Binding a Rieske (2Fe-2S) ferredoxin with a two-helix minibinder

The target is a Rieske (2Fe-2S) ferredoxin from Pseudomonadota.

Target sequence: MEFSMEKNLWKKAIAAGEIGLGEMRSVEIGGVNVAIYNVEGRFYATSNICTHEVAFLTEGWLEGKVIECPLHAGQFDVTTGKGLCAPINCDLQTYAVRIVDQDIQVCLDAVTFD

Starting binder, the first incumbent: SPERRREYRRLTREIARLDQQKAEIKRQHQAAKRAARQSRSSGAKERAEARMARLRAEFRAISRRIRALVERRERLLQ

Modelled complex:
């Protein structure tokens, strides 16, 4: 009879009220730099590290569901992690998000990309 | 080729300069957004929102130029 640790994979990141519409925040969770985005009232999470350049996405520009990296104008869809323009050829790692007691929680399980 | 490496470095520097301009535009846009939120006057709010729109347009224009320069730089590697 082994104790399951899956519930410990959900980590409190930040209160939902701290990220306004169209805004984003970086949060370090378990050694991972995570970007959390408020897209029209829904929250999404990705790695905060741009896959093309070493840069933080939360220093870029979020418009709708598109985050533009602060370097070289690379763009990603934050809801899927998909790169949207050359020279981006690798997608962002995404993380599951839920709201518990008005806190945003992030699951650090890796999402498999094809 | 030394000429291609020199051009590659030149494009890299120009891209970096434009990235810095984008960062400044983002700061100005954030300031205008705060001003619009804090305004108690419809005139001041309208002026702040107009500034936001101009800054957004400027940001998009610089981003287009950066993407063109990145594409040009990538062609040097072919």
């Amino acid at each position: 009879m082994e104790f399951s640790m899956e519930k410990n994979l959900w980590k409190k990141a930040i209160a939902a009220g701290e990220i306004g519409l169209g805004e984003m925040r970086s949060v370090e969770i378990g050694g991972v730099n995570v970007a959390i985005y408020n897209v029209e009232g829904r929250f999404y999470a990705t790695s905060n590290i741009c896959t093309h350049e070493v840069a933080f996405l939360t220093e870029g520009w979020l418009e709708g569901k598109v985050i533009e990296c602060p370097l070289h104008a690379g763009q990603f869809d934050v809801t899927t992690g998909k790169g949207l323009c050359a020279p981006i050829n690798c997608d962002l790692q995404t993380y599951a998000v839920r709201i518990v007691d008005q806190d945003i929680q992030v699951c650090l399980d890796a999402v498999t990309f094809d | 080729s030394p000429e291609r490496r020199r051009e590659y470095r030149r494009l890299t520097r120009e891209i970096a300069r434009l990235d810095q301009q984008k960062a400044e535009i983002k700061r100005q846009h954030q300031a205008a957004k705060r001003a619009a939120r804090q305004s108690r006057s419809s005139g001041a709010k309208e002026r702040a929102e107009a500034r936001m729109a101009r800054l957004r347009a400027e940001f998009r224009a610089i981003s287009r130029r950066i993407r063109a320069l990145v594409e040009r730089r990538e062609r040097l590697l072919q």

Every structure, contact and effect on binding given here comes from computer prediction, not from a laboratory measurement.

Problem: Two positions near the end of the binder's helix 2 both become tyrosine. What is the likely effect of I66Y together with V70Y?

Solution: Likely a large loss in predicted binding, so the starting design remains the incumbent. In it, Ile66 rests on the target's His72 and Ala73, and Val70 on the target's Pro87. With both tyrosines in place, the model gives no reliable placement for either. Perhaps two bulky aromatic rings are too large for spots that hold mid-sized aliphatic side chains, though the round cannot say which one matters more.

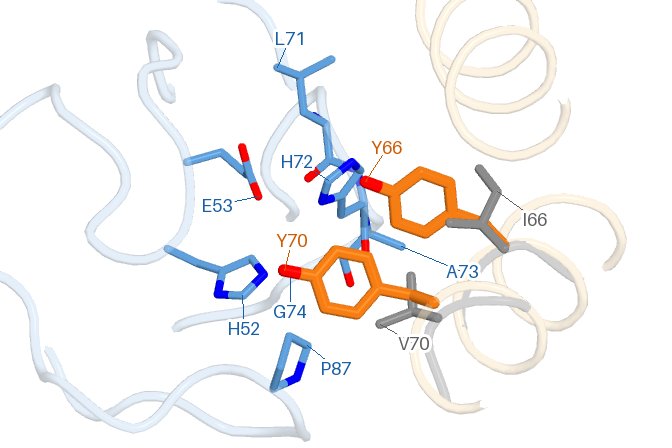
Close-up of I66Y and V70Y, the variant laid onto the earlier design's pose, with the old side chains gray, the new ones orange and the target's Leu71, His72, Ala73 and Pro87 among the residues in blue. Dashes in these pictures mark polar contacts in a single prediction; the text goes by what most predictions agree on, which may be fewer bonds.

Problem: The next round changes helix 1 at two places and helix 2 at one. Does the combination of I15L, R37H and S63R improve binding to the target?

Solution: No, it is predicted to make binding much worse, and the incumbent stands. Before the change, Ile15 touches the target's His72, Arg37 forms a salt bridge with the target's Glu23, and Ser63 hydrogen-bonds to the target's Glu68. None of these contacts can be confirmed in the variant, whose pose is uncertain. One likely contributor is R37H, since histidine is a weaker partner for an acid than arginine, but the three mutations are not separated.

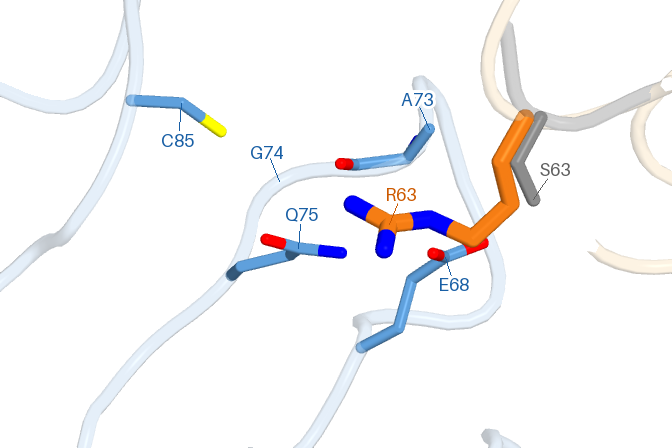
Close-up of S63R, the variant laid onto the earlier design's pose, with the target's Glu68, Ala73 and Gln75 among the residues drawn.

Problem: Now two mutations in the middle of helix 2. When you have a moment, I would like to know how the F59Y, I62T variant compares with the incumbent in its affinity for the target.

Solution: It is predicted to bind better, and it becomes the new incumbent. Phe59 lies against the target's Trp61 and Glu68; Tyr59 keeps the tryptophan but no longer rests on the glutamate. Residue 62 has no steady contact with the target either way. The contacts alone do not explain the gain. Tyrosine does keep an aromatic ring for Trp61 while adding a polar group, which may help, but I62T could also contribute.

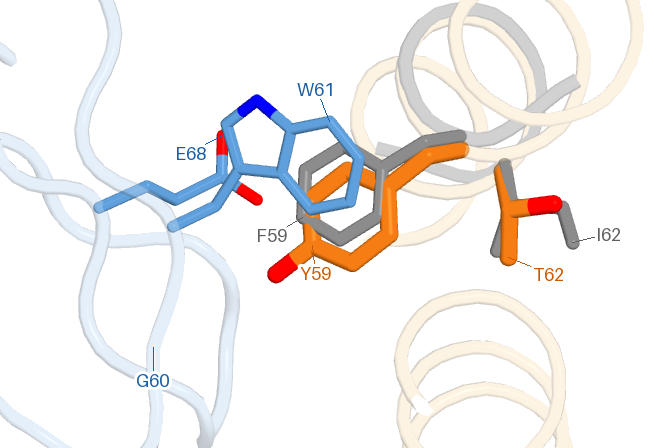
Close-up of F59Y and I62T, with the target's Gly60, Trp61 and Glu68.

Problem: Two charged residues on helix 1 become small or greasy, while a serine on helix 2 becomes arginine. What is the likely effect of K26A, R37L and S63R?

Solution: Likely a large loss in predicted binding; the incumbent is kept. The side chain of Lys26 hydrogen-bonds to the backbone of the target's Thr58, Glu59 and Gly60 and also covers Glu59, Gly60 and Trp61. Arg37 pairs with the target's Glu23, and Ser63 bonds to Glu68. The variant has no dependable pose. Alanine and leucine carry no charge or polar group to replace what is removed, which is a probable part of the trouble.

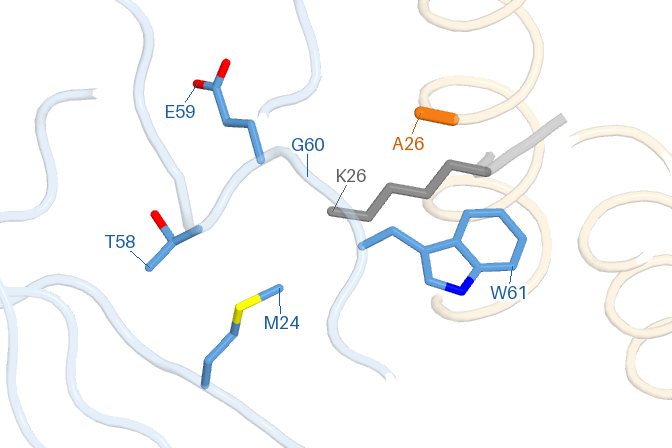
Close-up of K26A, with the target's Met24, Thr58, Glu59, Gly60 and Trp61.

Problem: One mutation falls on helix 1 and two on helix 2. Does H29Y, combined with A53E and E71A, improve binding to the target?

Solution: No, it is predicted to be roughly neutral, so the incumbent is not replaced. His29 sits against the target's Trp61, and Tyr29 does the same. Positions 53 and 71 make no steady contact with the target before or after. A reasonable inference is that one aromatic ring can stand in for another beside a tryptophan, though small effects from the three mutations could also be cancelling out.

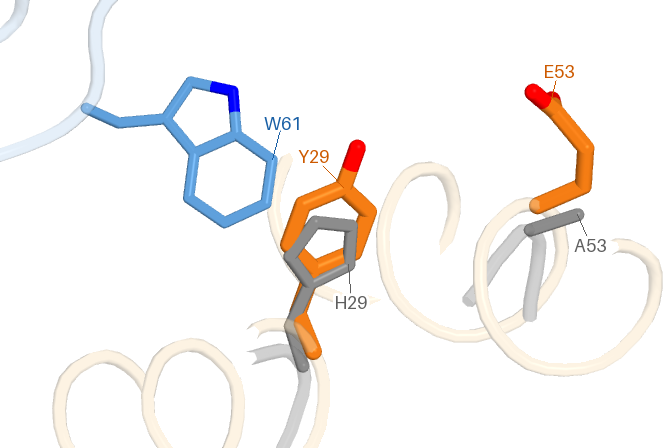
Close-up of H29Y and A53E, with the target's Trp61.

Problem: Position 29 is tested again, this time alongside two helix 2 changes. When you have a moment, I would like to know how the H29M, I66L, R73T variant compares with the incumbent in its affinity for the target.

Solution: It is predicted to fall far short, and the incumbent holds. His29 covers the target's Trp61, Ile66 meets His72 and Ala73, and Arg73 only grazes His72. The model is not sure where any of the replacements sit. Methionine is flexible and lacks an aromatic ring, so it may serve Trp61 less well, but I66L changes a contact residue too and may share the blame.

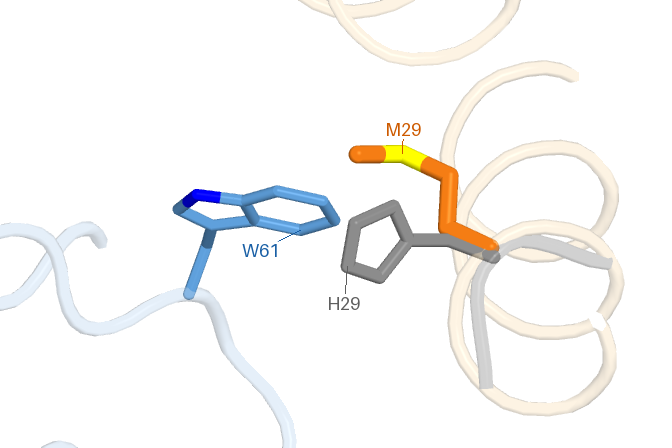
Close-up of H29M, the variant laid onto the earlier design's pose, with the target's Trp61.

Problem: Three contact positions change together, two on helix 1 and one on helix 2. What is the likely effect of D19Y, H29I and Y59N?

Solution: Likely a large loss in predicted binding, leaving the incumbent as it was. Asp19 rests on the target's Leu71, and its side chain hydrogen-bonds to the backbone of His72. His29 and Tyr59 both lie on Trp61. The variant's interface cannot be placed with confidence. Two aromatic side chains beside Trp61 vanish at once while a small acid becomes a large ring, so the loss is unsurprising, if impossible to divide among the three.

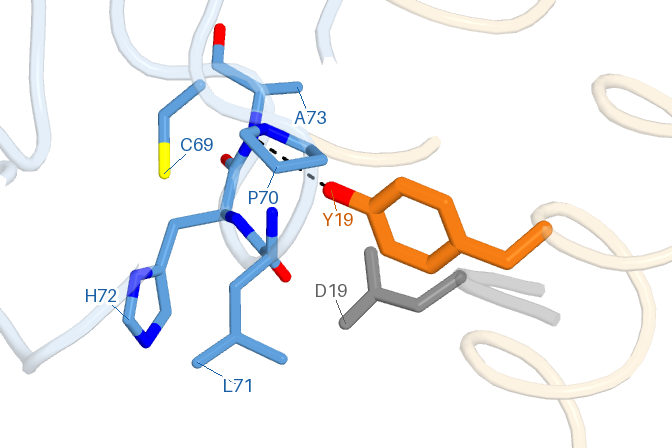
Close-up of D19Y, with the target's Cys69, Pro70, Leu71, His72 and Ala73.

Problem: One mutation is in the loop between the helices and two are on helix 2. Does the set S39T, R60L and I66V improve binding to the target?

Solution: Yes, binding is predicted to improve, and this variant is the new incumbent. Residue 39 has no steady contact in either version. Arg60 has none in the previous model, whereas Leu60 lightly touches the target's Trp61 and Glu63. Val66 keeps Ile66's contacts with His72 and Ala73, and the unchanged Tyr59 gains a hydrogen bond to Glu68. These additions may account for the gain, but no single mutation can claim it.

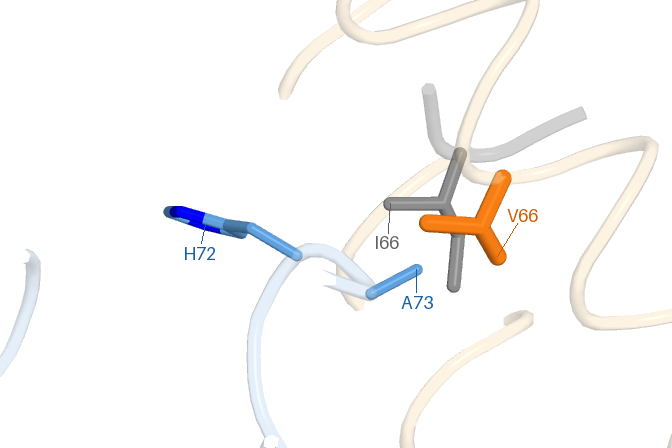
Close-up of I66V, with the target's His72 and Ala73.

Problem: Three basic residues are replaced, one on helix 1 and two on helix 2. When you have a moment, I would like to know how the K33R, R56Y, R67H variant compares with the incumbent in its affinity for the target.

Solution: It is predicted to be much weaker, so the incumbent stays. Lys33 forms a salt bridge with the target's Glu23. Arg56 covers Trp61 and Glu63 and pairs with Glu63, while Arg67 pairs with Glu68 and lies on Ala73 and Gln75. No trustworthy pose emerges for the variant. K33R preserves charge, but R56Y removes it and R67H weakens it, which probably suits these acidic partners poorly.

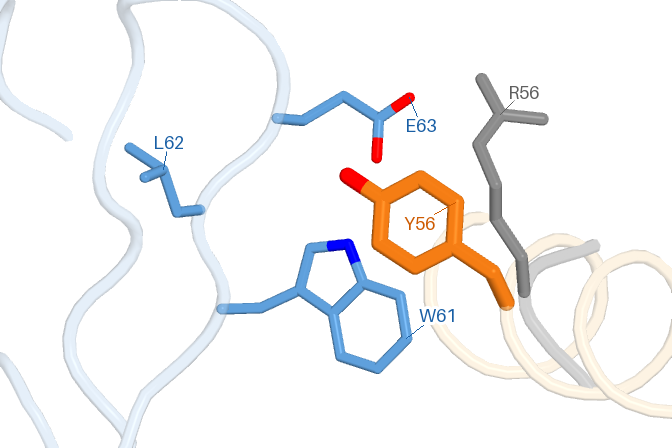
Close-up of R56Y, the variant laid onto the earlier design's pose, with the target's Trp61, Leu62 and Glu63.

Problem: Only two mutations this time, both on helix 1. What is the likely effect of D19L with R37H?

Solution: Likely a plain loss in predicted binding, and the incumbent is retained. Leu19 still rests on the target's Leu71, but Asp19's hydrogen bond to the backbone of His72 is gone, as leucine has no polar group to make it. His37 loses the salt bridge with Glu23. Contacts fade elsewhere too: Ile15 with His72, Lys26 with the backbone of Thr58, and Tyr59 with Glu68. The pair is judged together, so neither mutation is singled out.

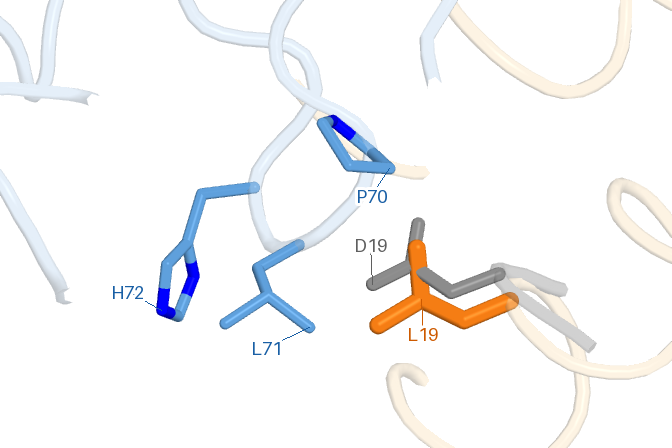
Close-up of D19L, with the target's Pro70, Leu71 and His72.

Problem: Position 29 returns, along with two contact positions on helix 2. Does the trio H29R, R56M and V70A improve binding to the target?

Solution: No, it is predicted to make binding much worse; the incumbent survives. His29 lies on the target's Trp61, Arg56 covers Trp61 and Glu63 and pairs with the latter, and Val70 reaches His72 and Pro87. The variant's arrangement is too uncertain to read. Methionine cannot form a salt bridge with Glu63, and alanine offers less surface than valine, so either could hurt, as could H29R.

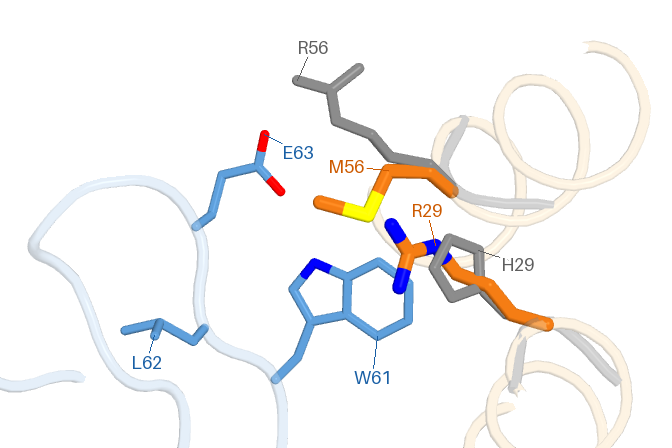
Close-up of R56M and H29R, the variant laid onto the earlier design's pose, with the target's Trp61, Leu62 and Glu63.

Problem: These mutations sit at the margins of the interface or outside it, one on helix 1 and two on helix 2. When you have a moment, I would like to know how the T12S, A53E, R73S variant compares with the incumbent in its affinity for the target.

Solution: It is predicted to outperform the incumbent and takes its place. Positions 12 and 53 have no steady contact with the target before or after, and Ser73 gives up only Arg73's faint touch on His72. Nothing in the contacts explains the improvement, and the round does not show which mutation brings it.

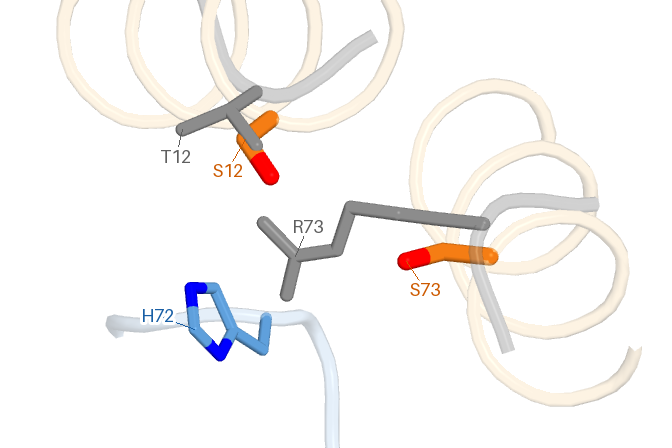
Close-up of R73S and T12S, with the target's His72.

Problem: Two charged residues on helix 1 change. What is the likely effect of D19V and K22E?

Solution: Likely a large loss in predicted binding, with the incumbent unchanged. Asp19 touches the target's Leu71 and hydrogen-bonds to the backbone of His72, and Lys22 forms a salt bridge with Glu68. The model cannot settle the variant's interface. K22E would set one negative charge near another, where repulsion is expected, while valine cannot supply aspartate's hydrogen bond. Both are plausible causes, and they are not tested apart.

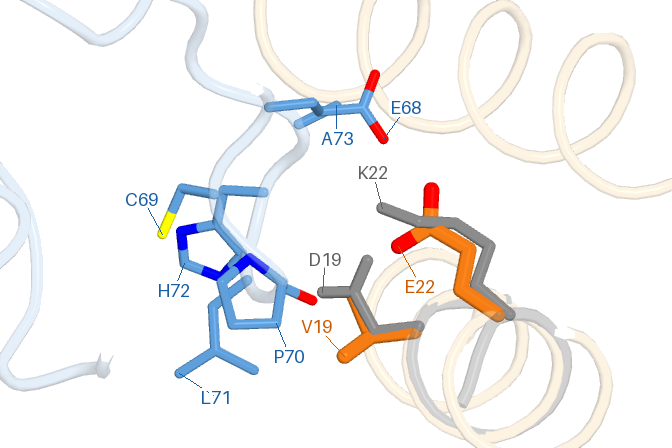
Close-up of K22E and D19V, the variant laid onto the earlier design's pose, with the target's Glu68, Leu71 and His72 among the residues drawn.

Problem: Three helix 2 positions change, two of them to lysine. Does R56K, with L60K and V70P, improve binding to the target?

Solution: No, binding is predicted to be much worse, and the incumbent stays. Here the new contacts can be read. Lys56 keeps both the contact with the target's Trp61 and the salt bridge with Glu63, and Lys60 trades Leu60's light touch on Trp61 and Glu63 for a salt bridge with Glu63. Pro70, however, loses Val70's hold on His72 and Pro87. Proline commonly disturbs helices, so V70P is the likeliest culprit, though not an isolated one.

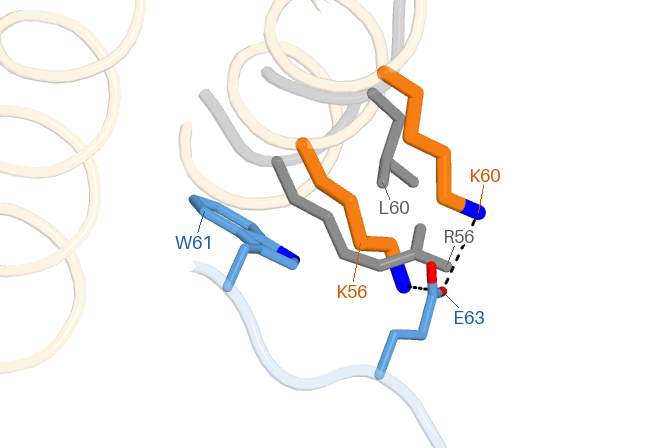
Close-up of R56K and L60K, with the target's Trp61 and Glu63.

Problem: One basic residue on helix 1 is swapped for another, and two helix 2 positions change. When you have a moment, I would like to know how the K22R, R56H, L60G variant compares with the incumbent in its affinity for the target.

Solution: It is predicted to fall plainly short, so the incumbent remains. Arg22 keeps the salt bridge with the target's Glu68 and adds contacts with Pro70 and Ala73. His56 still lies on Trp61 but has a hydrogen bond to Glu63 in place of the salt bridge, and Gly60 loses Leu60's light contact. The extra contacts of Arg22 evidently do not make up the difference; the weakened charge pairing at position 56 may be one reason.

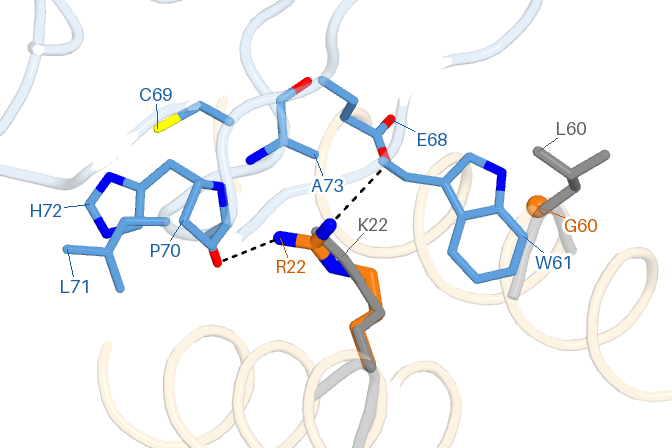
Close-up of K22R and L60G, with the target's Trp61, Glu68, Pro70 and Ala73 among the residues drawn.

Problem: Three neighbouring contact positions on helix 2 change at once. What is the likely effect of L60M, V66L and R67Y?

Solution: Likely a large loss in predicted binding; the incumbent is untouched. Leu60 brushes the target's Trp61 and Glu63, Val66 rests on His72 and Ala73, and Arg67 pairs with Glu68 and lies on Gln75. The variant yields no pose worth interpreting. Tyrosine lacks the positive charge that Arg67 offers Glu68, a probable contributor, but the other two mutations may matter as well.

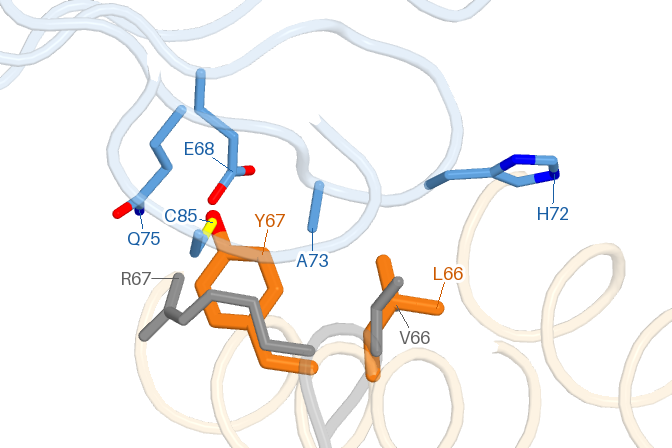
Close-up of R67Y and V66L, the variant laid onto the earlier design's pose, with the target's Glu68, His72, Ala73, Gln75 and Cys85.

Problem: One helix 1 residue is trimmed and two arginines on helix 2 are replaced. Does the combination of I15V, R56Q and R67E improve binding to the target?

Solution: No, it is predicted to be much worse, and the incumbent is kept. Ile15 meets the target's His72, Arg56 covers Trp61 and pairs with Glu63, and Arg67 pairs with Glu68 and touches Gln75. None of the replacements has a reliable position. Glutamine is uncharged, and R67E puts an acid where a base faced Glu68, so lost attraction is a likely factor.

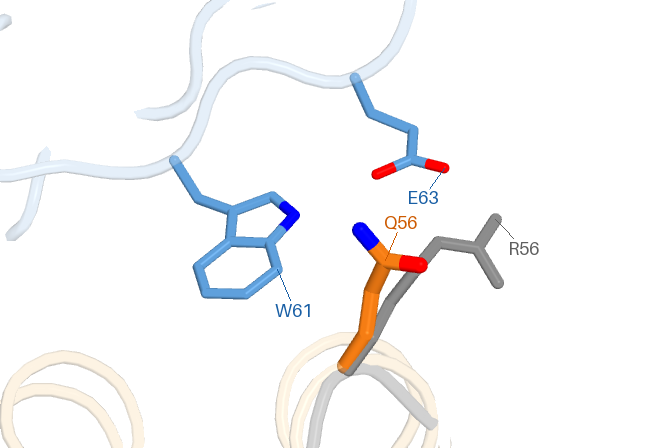
Close-up of R56Q, the variant laid onto the earlier design's pose, with the target's Trp61 and Glu63.

The last incumbent is therefore the overall best, with predicted binding far better than the starting design's. It carries T12S, S39T, A53E, F59Y, R60L, I62T, I66V and R73S.

Final binder: SPERRREYRRLSREIARLDQQKAEIKRQHQAAKRAARQTRSSGAKERAEARMERLRAEYLATSRRVRALVERSERLLQ

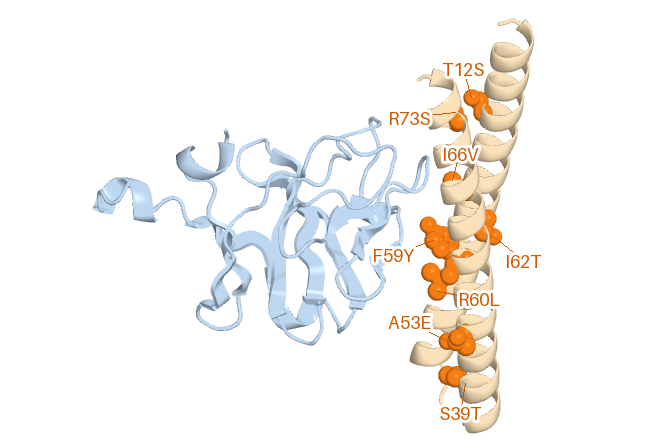
The whole final complex, target pale blue and binder pale orange, with the side chains that differ from the start shown as orange spheres.

What does this target want from a binder? The predictions favor basic side chains facing its acids: Lys33 and Arg37 toward Glu23, Arg56 toward Glu63, and Lys22 and Arg67 toward Glu68. Variants that remove or reverse these charges all lose, though always in company with other mutations. Keeping the charge is no guarantee either, as the rounds with K33R, K22R and R56K show.

Around Trp61, the predictions favor an aromatic residue at position 59 and histidine or tyrosine at 29, with Lys26 alongside, bonding to the nearby backbone. Near His72, they favor Asp19 for its hydrogen bond, isoleucine at 15, valine or isoleucine at 66, and valine at 70. Tyrosine at 66 and 70 together, leucine at 66, and alanine or proline at 70 appear only in losing combinations. Ser63 is best left alone, since both variants with arginine there lose. Leucine at 60 belongs to a winning set, and its replacements to losing ones.

Finally, mutations away from the main contacts can accompany a predicted gain that the contacts do not explain. Because nearly every round mixes several changes, these are preferences to test one at a time, not settled rules.